# Minibinder variants against ribonuclease P protein component

The target is the ribonuclease P protein component of Terrimonas ferruginea.

Target sequence: MRHTLNKTQRLKSRKLIGRLFDKGRSFSFPPFRAYYLLDEDQAHGGENLLFGTGASSRHFKRAVDRNRIKRLIREAYRLQCGELRLQMKTVPLKLTVFVLYTGRDLPVYAEIAARMDLLLKKLSGVVEQQSGSAS

Starting design: GSPDEELWNSGGGGEGGNEGTAEKVVIDLYDQFFIIETALEENPDLKEDLAILFRRLQRRVEKWIEKLEANGFEEPAEQLMELYEEIEEVLAQ

A model of the two together, with the target as the first chain:
């Protein structure tokens, strides 16, 4: 299993970002705030799990700090996303996720990794409930 | 759906009818700004495409400033005026 996210797994499409704003859901999960959109996946077999992450430019003025935060969060996601990716292959859905870091201090990786584990389990539950409803 | 999850679009019920809702609107609109800003930082070649999202956000911010002022939520409205200016600065680049 590769541990590096490729570009097709990243959230960058203007139309998809717009849909996330218009129809997405959110929840607070310190030190994160998570935004997600769960759609029907018409493309079968294509990438149906997209992930983006960022940090507040109001709290972290230096790009090097924001890039460090994003790198830590991406690393935790990359190492832990496998079960969710396998789950997504079994449903006709597409999940788009954006994770904002809401902490005021630069994070330590162990903290990020522990919270990411729980965040991904919550998202798995959301997918499970929706796929049961869509049957 | 989980009962602790909410639609993000800031267009739900409440419309700035109380301080908790007004604060949530500010947070949500700033987060939309951070998401677009992150996409632009990572994909500078998409500047024109992403400007569409910034302009949409700016119009929504403007509407919310009016609603918050009408309901007496001065501090949240001022925070959104700051966001409006930040969006202008990005669009002027």

All structures and changes in binding described here are computed predictions, not measurements.

## Helix 2 and the target's S56–R58 loop

The first variant combines Q32N, F34Y and E42D in binder helix 2 and ranks worse than the starting design. N32 still touches target F21, and D42 keeps the salt bridges to target K70 and R74. Y34 retains the packing on target S56, R58 and L100 and adds a hydrogen bond to S56. These contacts do not explain the decline, and the starting sequence remains the working design.

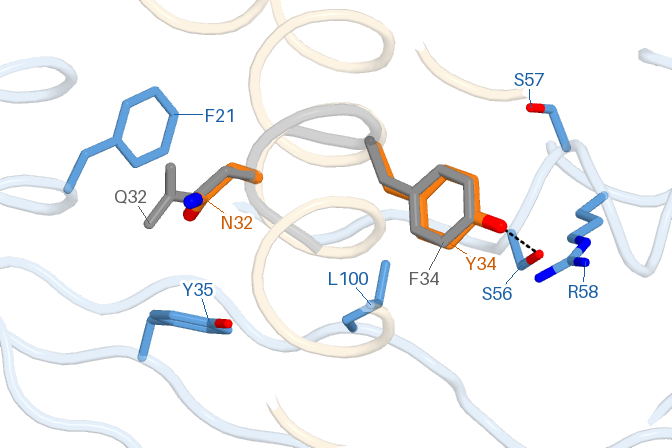
F34Y and Q32N near target F21, S56, R58 and L100, with old side chains in gray, new ones in orange and target residues in blue. Here and below, any dashes link polar atoms that lie close in one sampled model; the text follows the consensus of the predictions, so the two can differ.

With Y30E, Q32I and F34H, computed binding goes down sharply. E30 trades aromatic packing on target R58 for a salt bridge, while I32 stays against target F21. H34 hydrogen-bonds to target S56 but no longer lies on R58. That arginine thus loses both aromatic neighbors, a possible cost, although the substitutions cannot be judged separately.

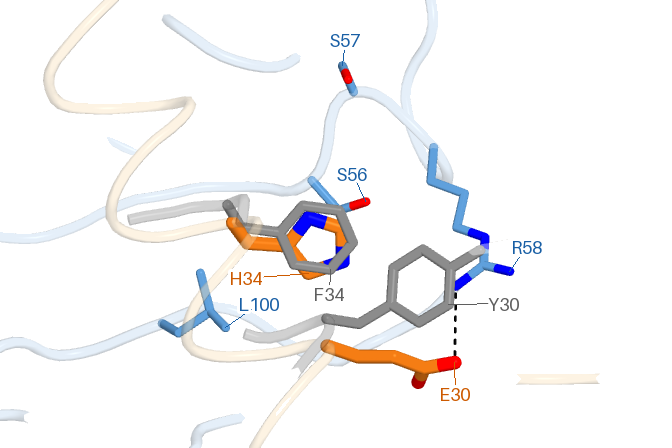
F34H and Y30E beside target S56, S57, R58 and L100.

## Helix 1 and the target's L20–S26 segment

L7D and W8V in helix 1, together with E41W in helix 2, leave the ranking about the same. D7 forms a salt bridge with target R25, which L7 only grazed. The smaller V8 gives up target L20 and S26 but keeps F21, R25, Y35 and the backbone hydrogen bond to G24. W41 rests on target R66 in place of the salt bridges to R66 and K70. Gains and losses may cancel, and none of the substitutions is kept.

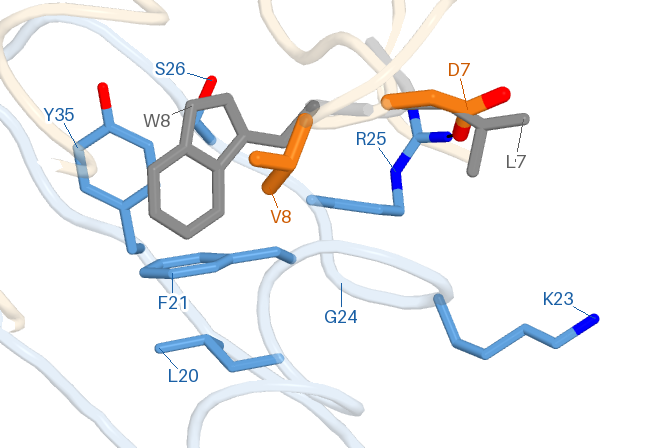
W8V and L7D near target L20, F21, G24, R25 and Y35.

The predicted effect of G1L, W8M and D49W is strongly negative. L1 makes a new contact with target R25, while M8 loses the tryptophan's packing on target R25 and S26. In helix 3, W49 touches target R14 and hydrogen-bonds to its backbone, but cannot replace the aspartate's salt bridge. Binder I52 also leaves R14, so disruption around this arginine may contribute.

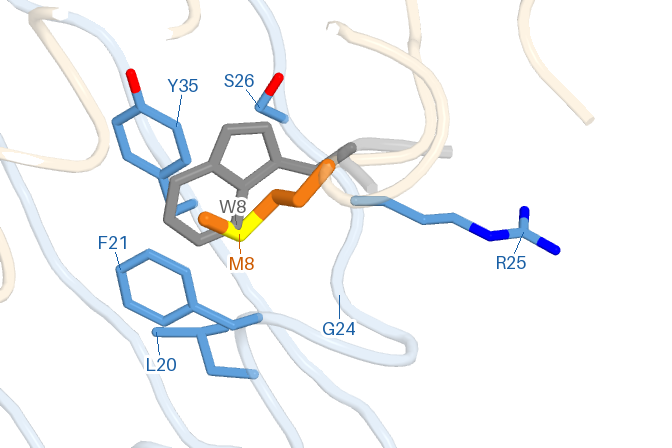
W8M among target L20, F21, G24, R25, S26 and Y35.

## Polar contacts of helices 2 and 3

E37D alone ranks worse. In helix 2, E37 hydrogen-bonds to target S57, whereas D37 has no stable partner on the target. The charge is unchanged and the side chain is one methylene shorter, which suggests that reach matters here.

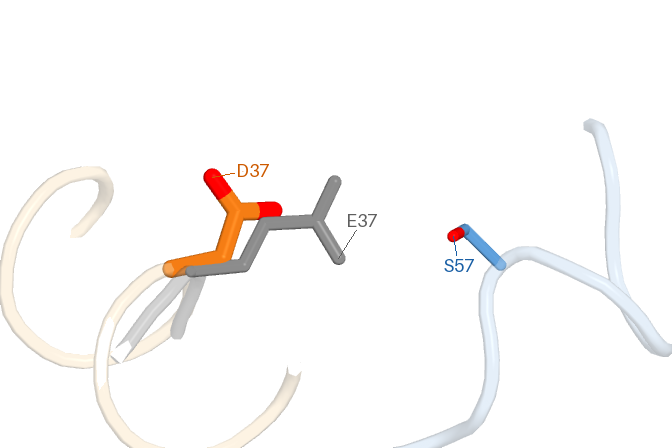
E37D beside target S57.

Computed binding falls steeply with E6D, D31F and I52L. D31 forms a salt bridge with target R33 and a hydrogen bond with target Y35. F31 lies against both residues and target L100 but can make neither polar interaction. D6 loses the backbone hydrogen bond to target S26, while L52 stays on target R14. The binder also shifts, taking its W8 off target L20 and F21. Removing the carboxylate at 31 is a plausible cause, though it is not tested alone.

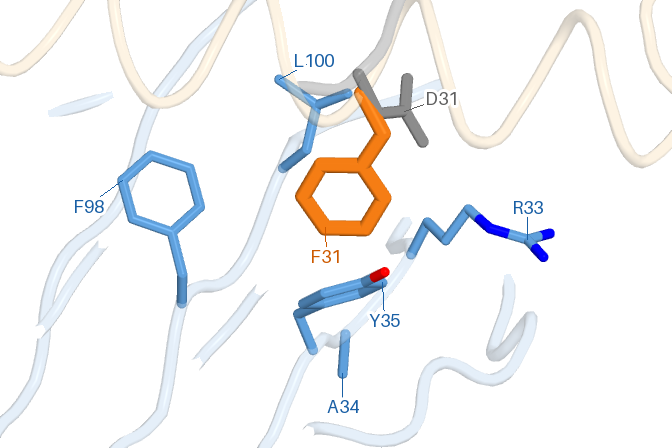
D31F near target R33, Y35, F98 and L100.

R56E, a charge reversal in helix 3, has essentially no predicted effect and is not adopted. The salt bridge to target D22 disappears, and E56 finds no lasting contact. The pose moves so that binder W8 leaves target L20 and F21, while binder P3 settles on target F21, G24 and R25. The bridge is either dispensable or offset by this rearrangement.

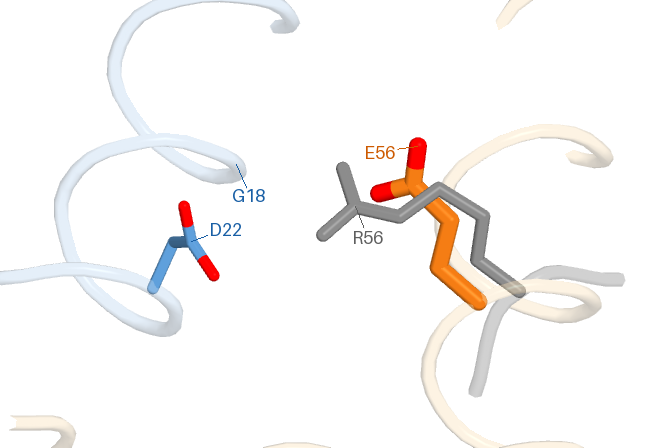
R56E near target G18 and D22.

A variant carrying D31Y, E37N and R56S ranks far worse. Its complex cannot be modelled reliably, so no new contacts can be described. The original side chains bond to target R33 and Y35, to S57, and to D22, respectively. Since position 56 tolerates a charge reversal, suspicion falls more on the changes at 31 and 37.

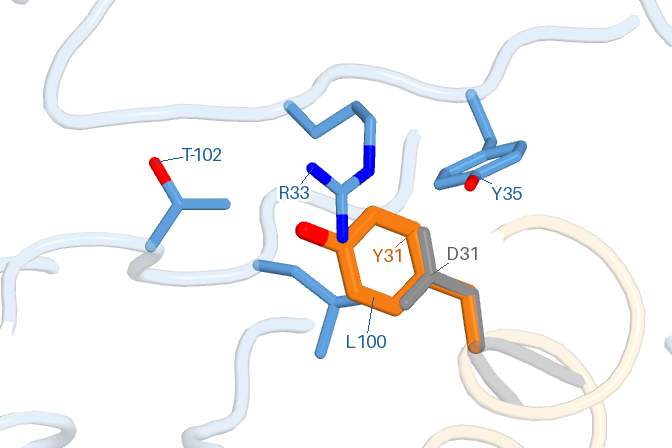
D31Y near target R33, Y35, L100 and T102, with the variant laid onto the earlier design's pose.

When E41W is made by itself, computed binding goes down. The tryptophan packs against target N67 and K70, replacing the glutamate's salt bridges to target R66 and K70. This basic patch appears to prefer a carboxylate to a large ring. In the earlier, neutral variant containing E41W, the accompanying L7D and W8V may have masked the cost.

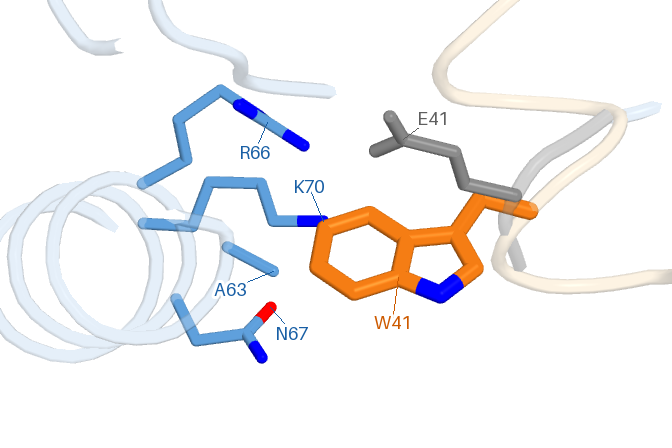
E41W among target A63, R66, N67 and K70.

Together, N9K, D31E and F34E have a large negative predicted effect. K9, in helix 1, loses the contact with target D22 and only brushes target F21. E31 preserves the aspartate's interactions. E34 leaves target R58 and hydrogen-bonds to target S56 and S57, while binder E37 loses its own bond to S57 and binder I27 leaves target R33. The longer acids may disturb their neighbors, but no single cause can be assigned.

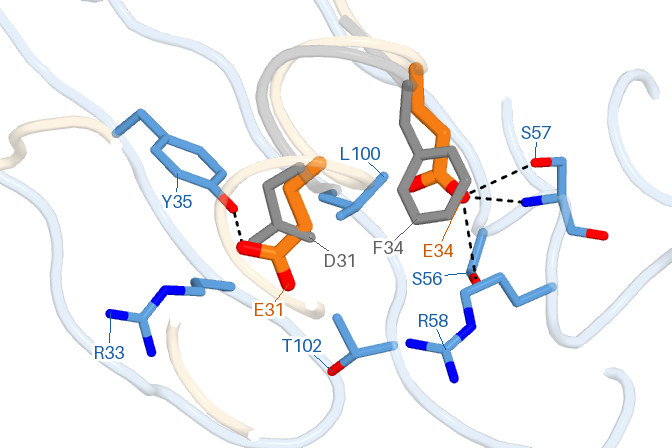
F34E and D31E near target R33, Y35, S56, S57, R58 and L100.

## The target-facing side of helix 2

Y30W ranks better and gives the new working design. Like tyrosine, tryptophan packs on target R58, and its larger ring may offer the arginine more surface for stacking and cation–π interaction. Binder E82 gains a salt bridge to R58, and binder E5 loses one to target K122. That same exchange occurs in several poorer variants, so it is unlikely to explain the gain by itself.

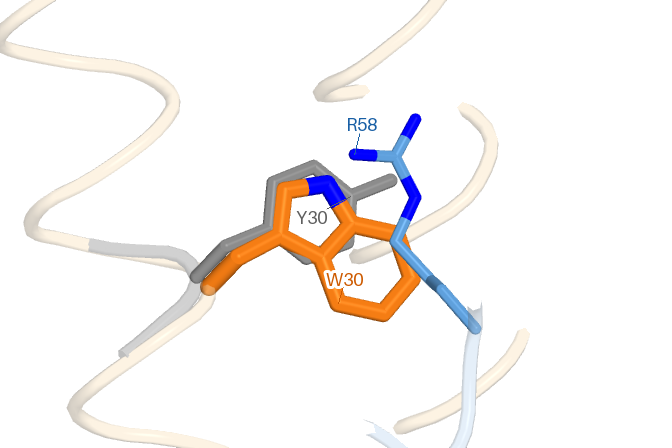
Y30W against target R58.

On the W30 background, F34D leaves computed binding about level and is not retained. D34 gives up the ring's contact with target R58, stays against target S56 and L100, and hydrogen-bonds to target S57, including its backbone. Binder E5 meanwhile loses target F27 and Y36. Polar bonds to the loop may make up for the missing aromatic packing.

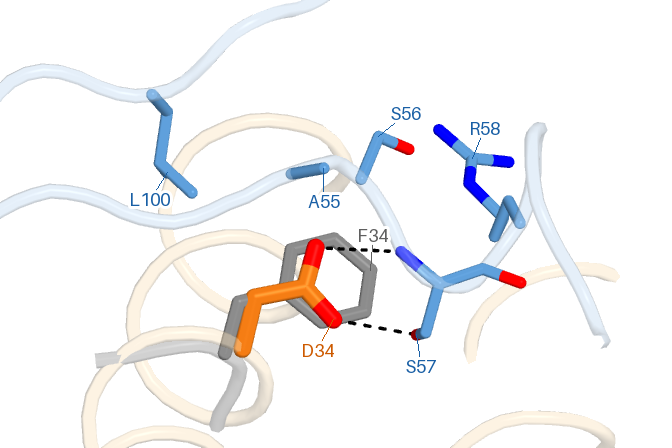
F34D beside target S56, S57, R58 and L100.

The combination of F34S, E41M and E42R ranks far worse, and no dependable binding pose emerges. It removes the ring at 34 and both glutamates facing target R66, K70 and R74. It also puts a positive charge opposite that basic patch. Lost salt bridges and repulsion are a reasonable reading, though the contributions remain unresolved.

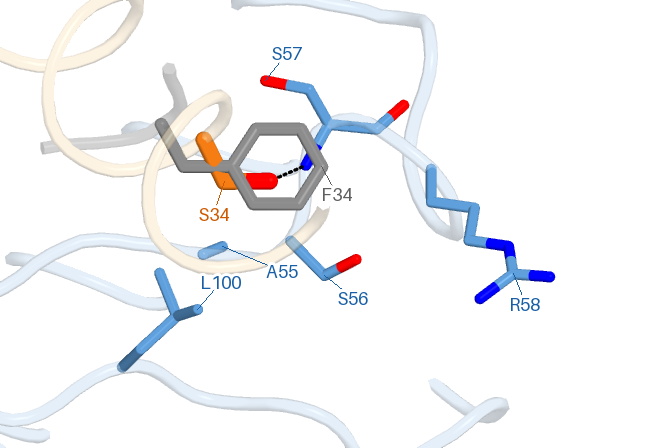
F34S near target A55, S56, S57, R58 and L100.

E42D alone makes no appreciable difference to the ranking, and E42 stays. The shorter acid still forms salt bridges with target K70 and R74, so length seems less critical here than at 37. This also hints that the first variant's decline comes from Q32N or F34Y, although the background now differs.

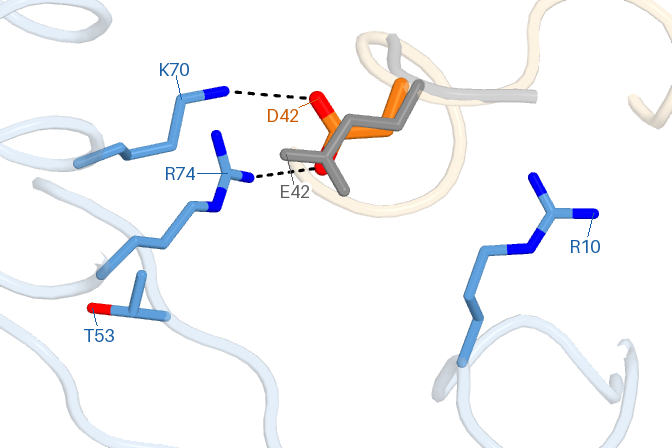
E42D near target R10, T53, K70 and R74.

The predicted effect of T38S is likewise neutral. Serine keeps the contact with target F98, suggesting that the threonine methyl group adds little, while binder I27 loses its contact with target R33. The working design keeps T38.

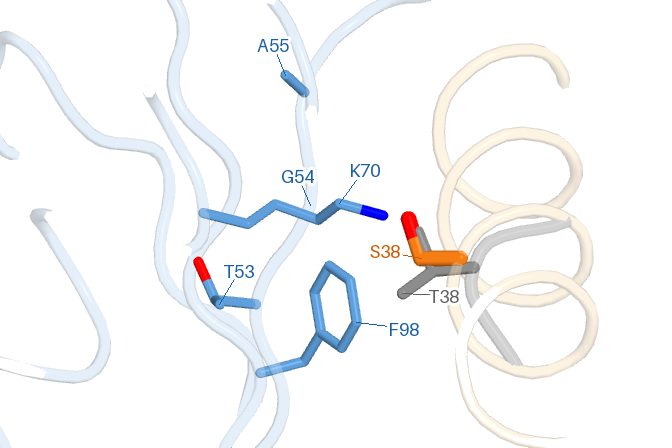
T38S near target T53, G54, K70 and F98.

## The binder's N-terminus and the loop contact

With P3I and E6R in helix 1 and Y84R in helix 4, computed binding goes up sharply, and all three enter the working design. P3 has no consistent target contact, whereas I3 packs on target F21, G24, R25 and Y35 and forms a backbone hydrogen bond with F21. Isoleucine supplies a branched hydrophobic side chain and the backbone NH that proline lacks. R6 exchanges the backbone bond to target S26 for a hydrogen bond to the backbone of target G24, despite lying near the like-charged target R25. Position 84 stays out of contact.

The pose also shifts. Binder D28 hydrogen-bonds to target Y35, binder I35 reaches target L100, and binder R60 pairs with target D22, while binder E5 leaves target F27 and Y36. The fit of I3 is an appealing explanation, but no variant separates it from the other substitutions.

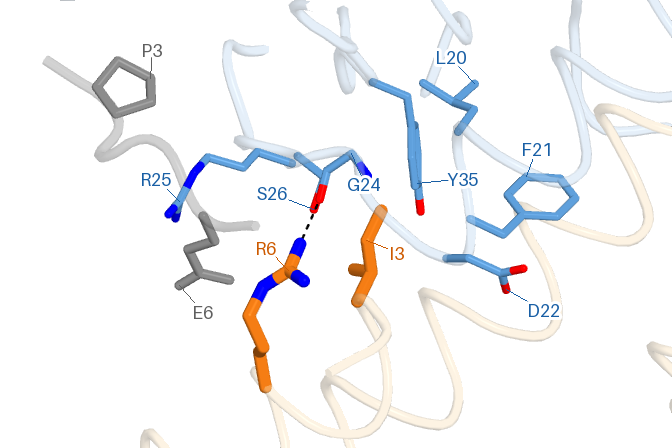
P3I and E6R near target F21, G24, R25, S26 and Y35, with the old binder laid onto the new pose.

F34D, repeated on this new background, again ranks about the same. The aspartate trades packing on target S56 and R58 for hydrogen bonds to target S57, and binder Q79 gains a hydrogen bond to R58. Binder E37 loses S57, E82 loses R58, and I35 loses target L100. These changes appear to balance, and F34 is retained.

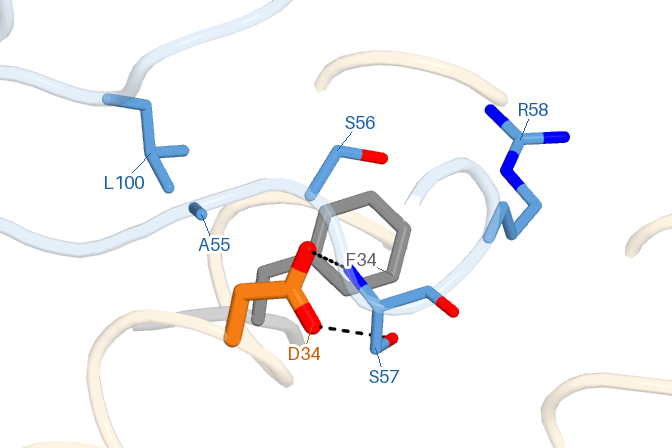
F34D near target A55, S56, S57, R58 and L100.

## The final design and the target's preferences

The best design carries P3I, E6R, Y30W and Y84R. It ranks far better than the start, and its interface is predicted with confidence.

Final design: GSIDERLWNSGGGGEGGNEGTAEKVVIDLWDQFFIIETALEENPDLKEDLAILFRRLQRRVEKWIEKLEANGFEEPAEQLMELREEIEEVLAQ

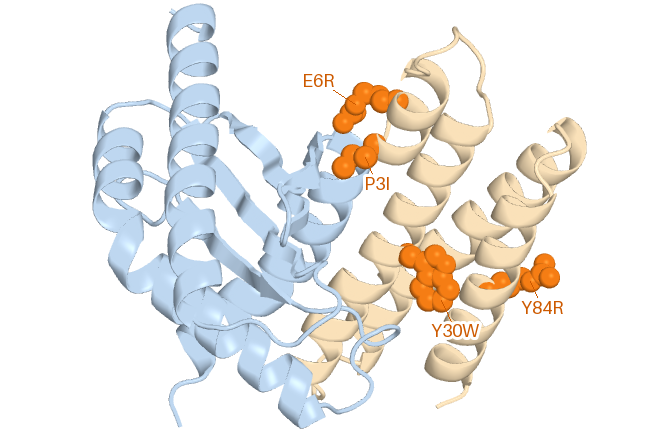
The final complex, with the target in pale blue, the binder in pale orange and side chains that differ from the start as orange spheres.

The predictions favor hydrophobic cover over the target's F21, Y35, F98 and L100, supplied mainly by binder I3, I35 and I36, with L53 on target I17. I3 is supported only jointly with R6 and R84. A large aromatic at 30 is favored against target R58, with tryptophan ahead of tyrosine. Position 34 accepts phenylalanine or aspartate, and 38 accepts threonine or serine.

Around this core, the predictions favor acids facing the target's basic and hydroxyl groups. Glutamate suits 37, where it reaches target S57, and 41, opposite target R66. Either acid serves at 42, against target K70 and R74. D31, at target R33 and Y35, and D49, at target R14, also appear worth keeping, although they are changed only in combinations. The salt bridge from binder R56 to target D22 seems less important.

The clearest changes to avoid are shortening E37 and replacing E41 with tryptophan. On the weaker evidence of combined substitutions, the predictions also disfavor aromatics at 31 or 49, removing both rings beside target R58, and a positive charge at 42.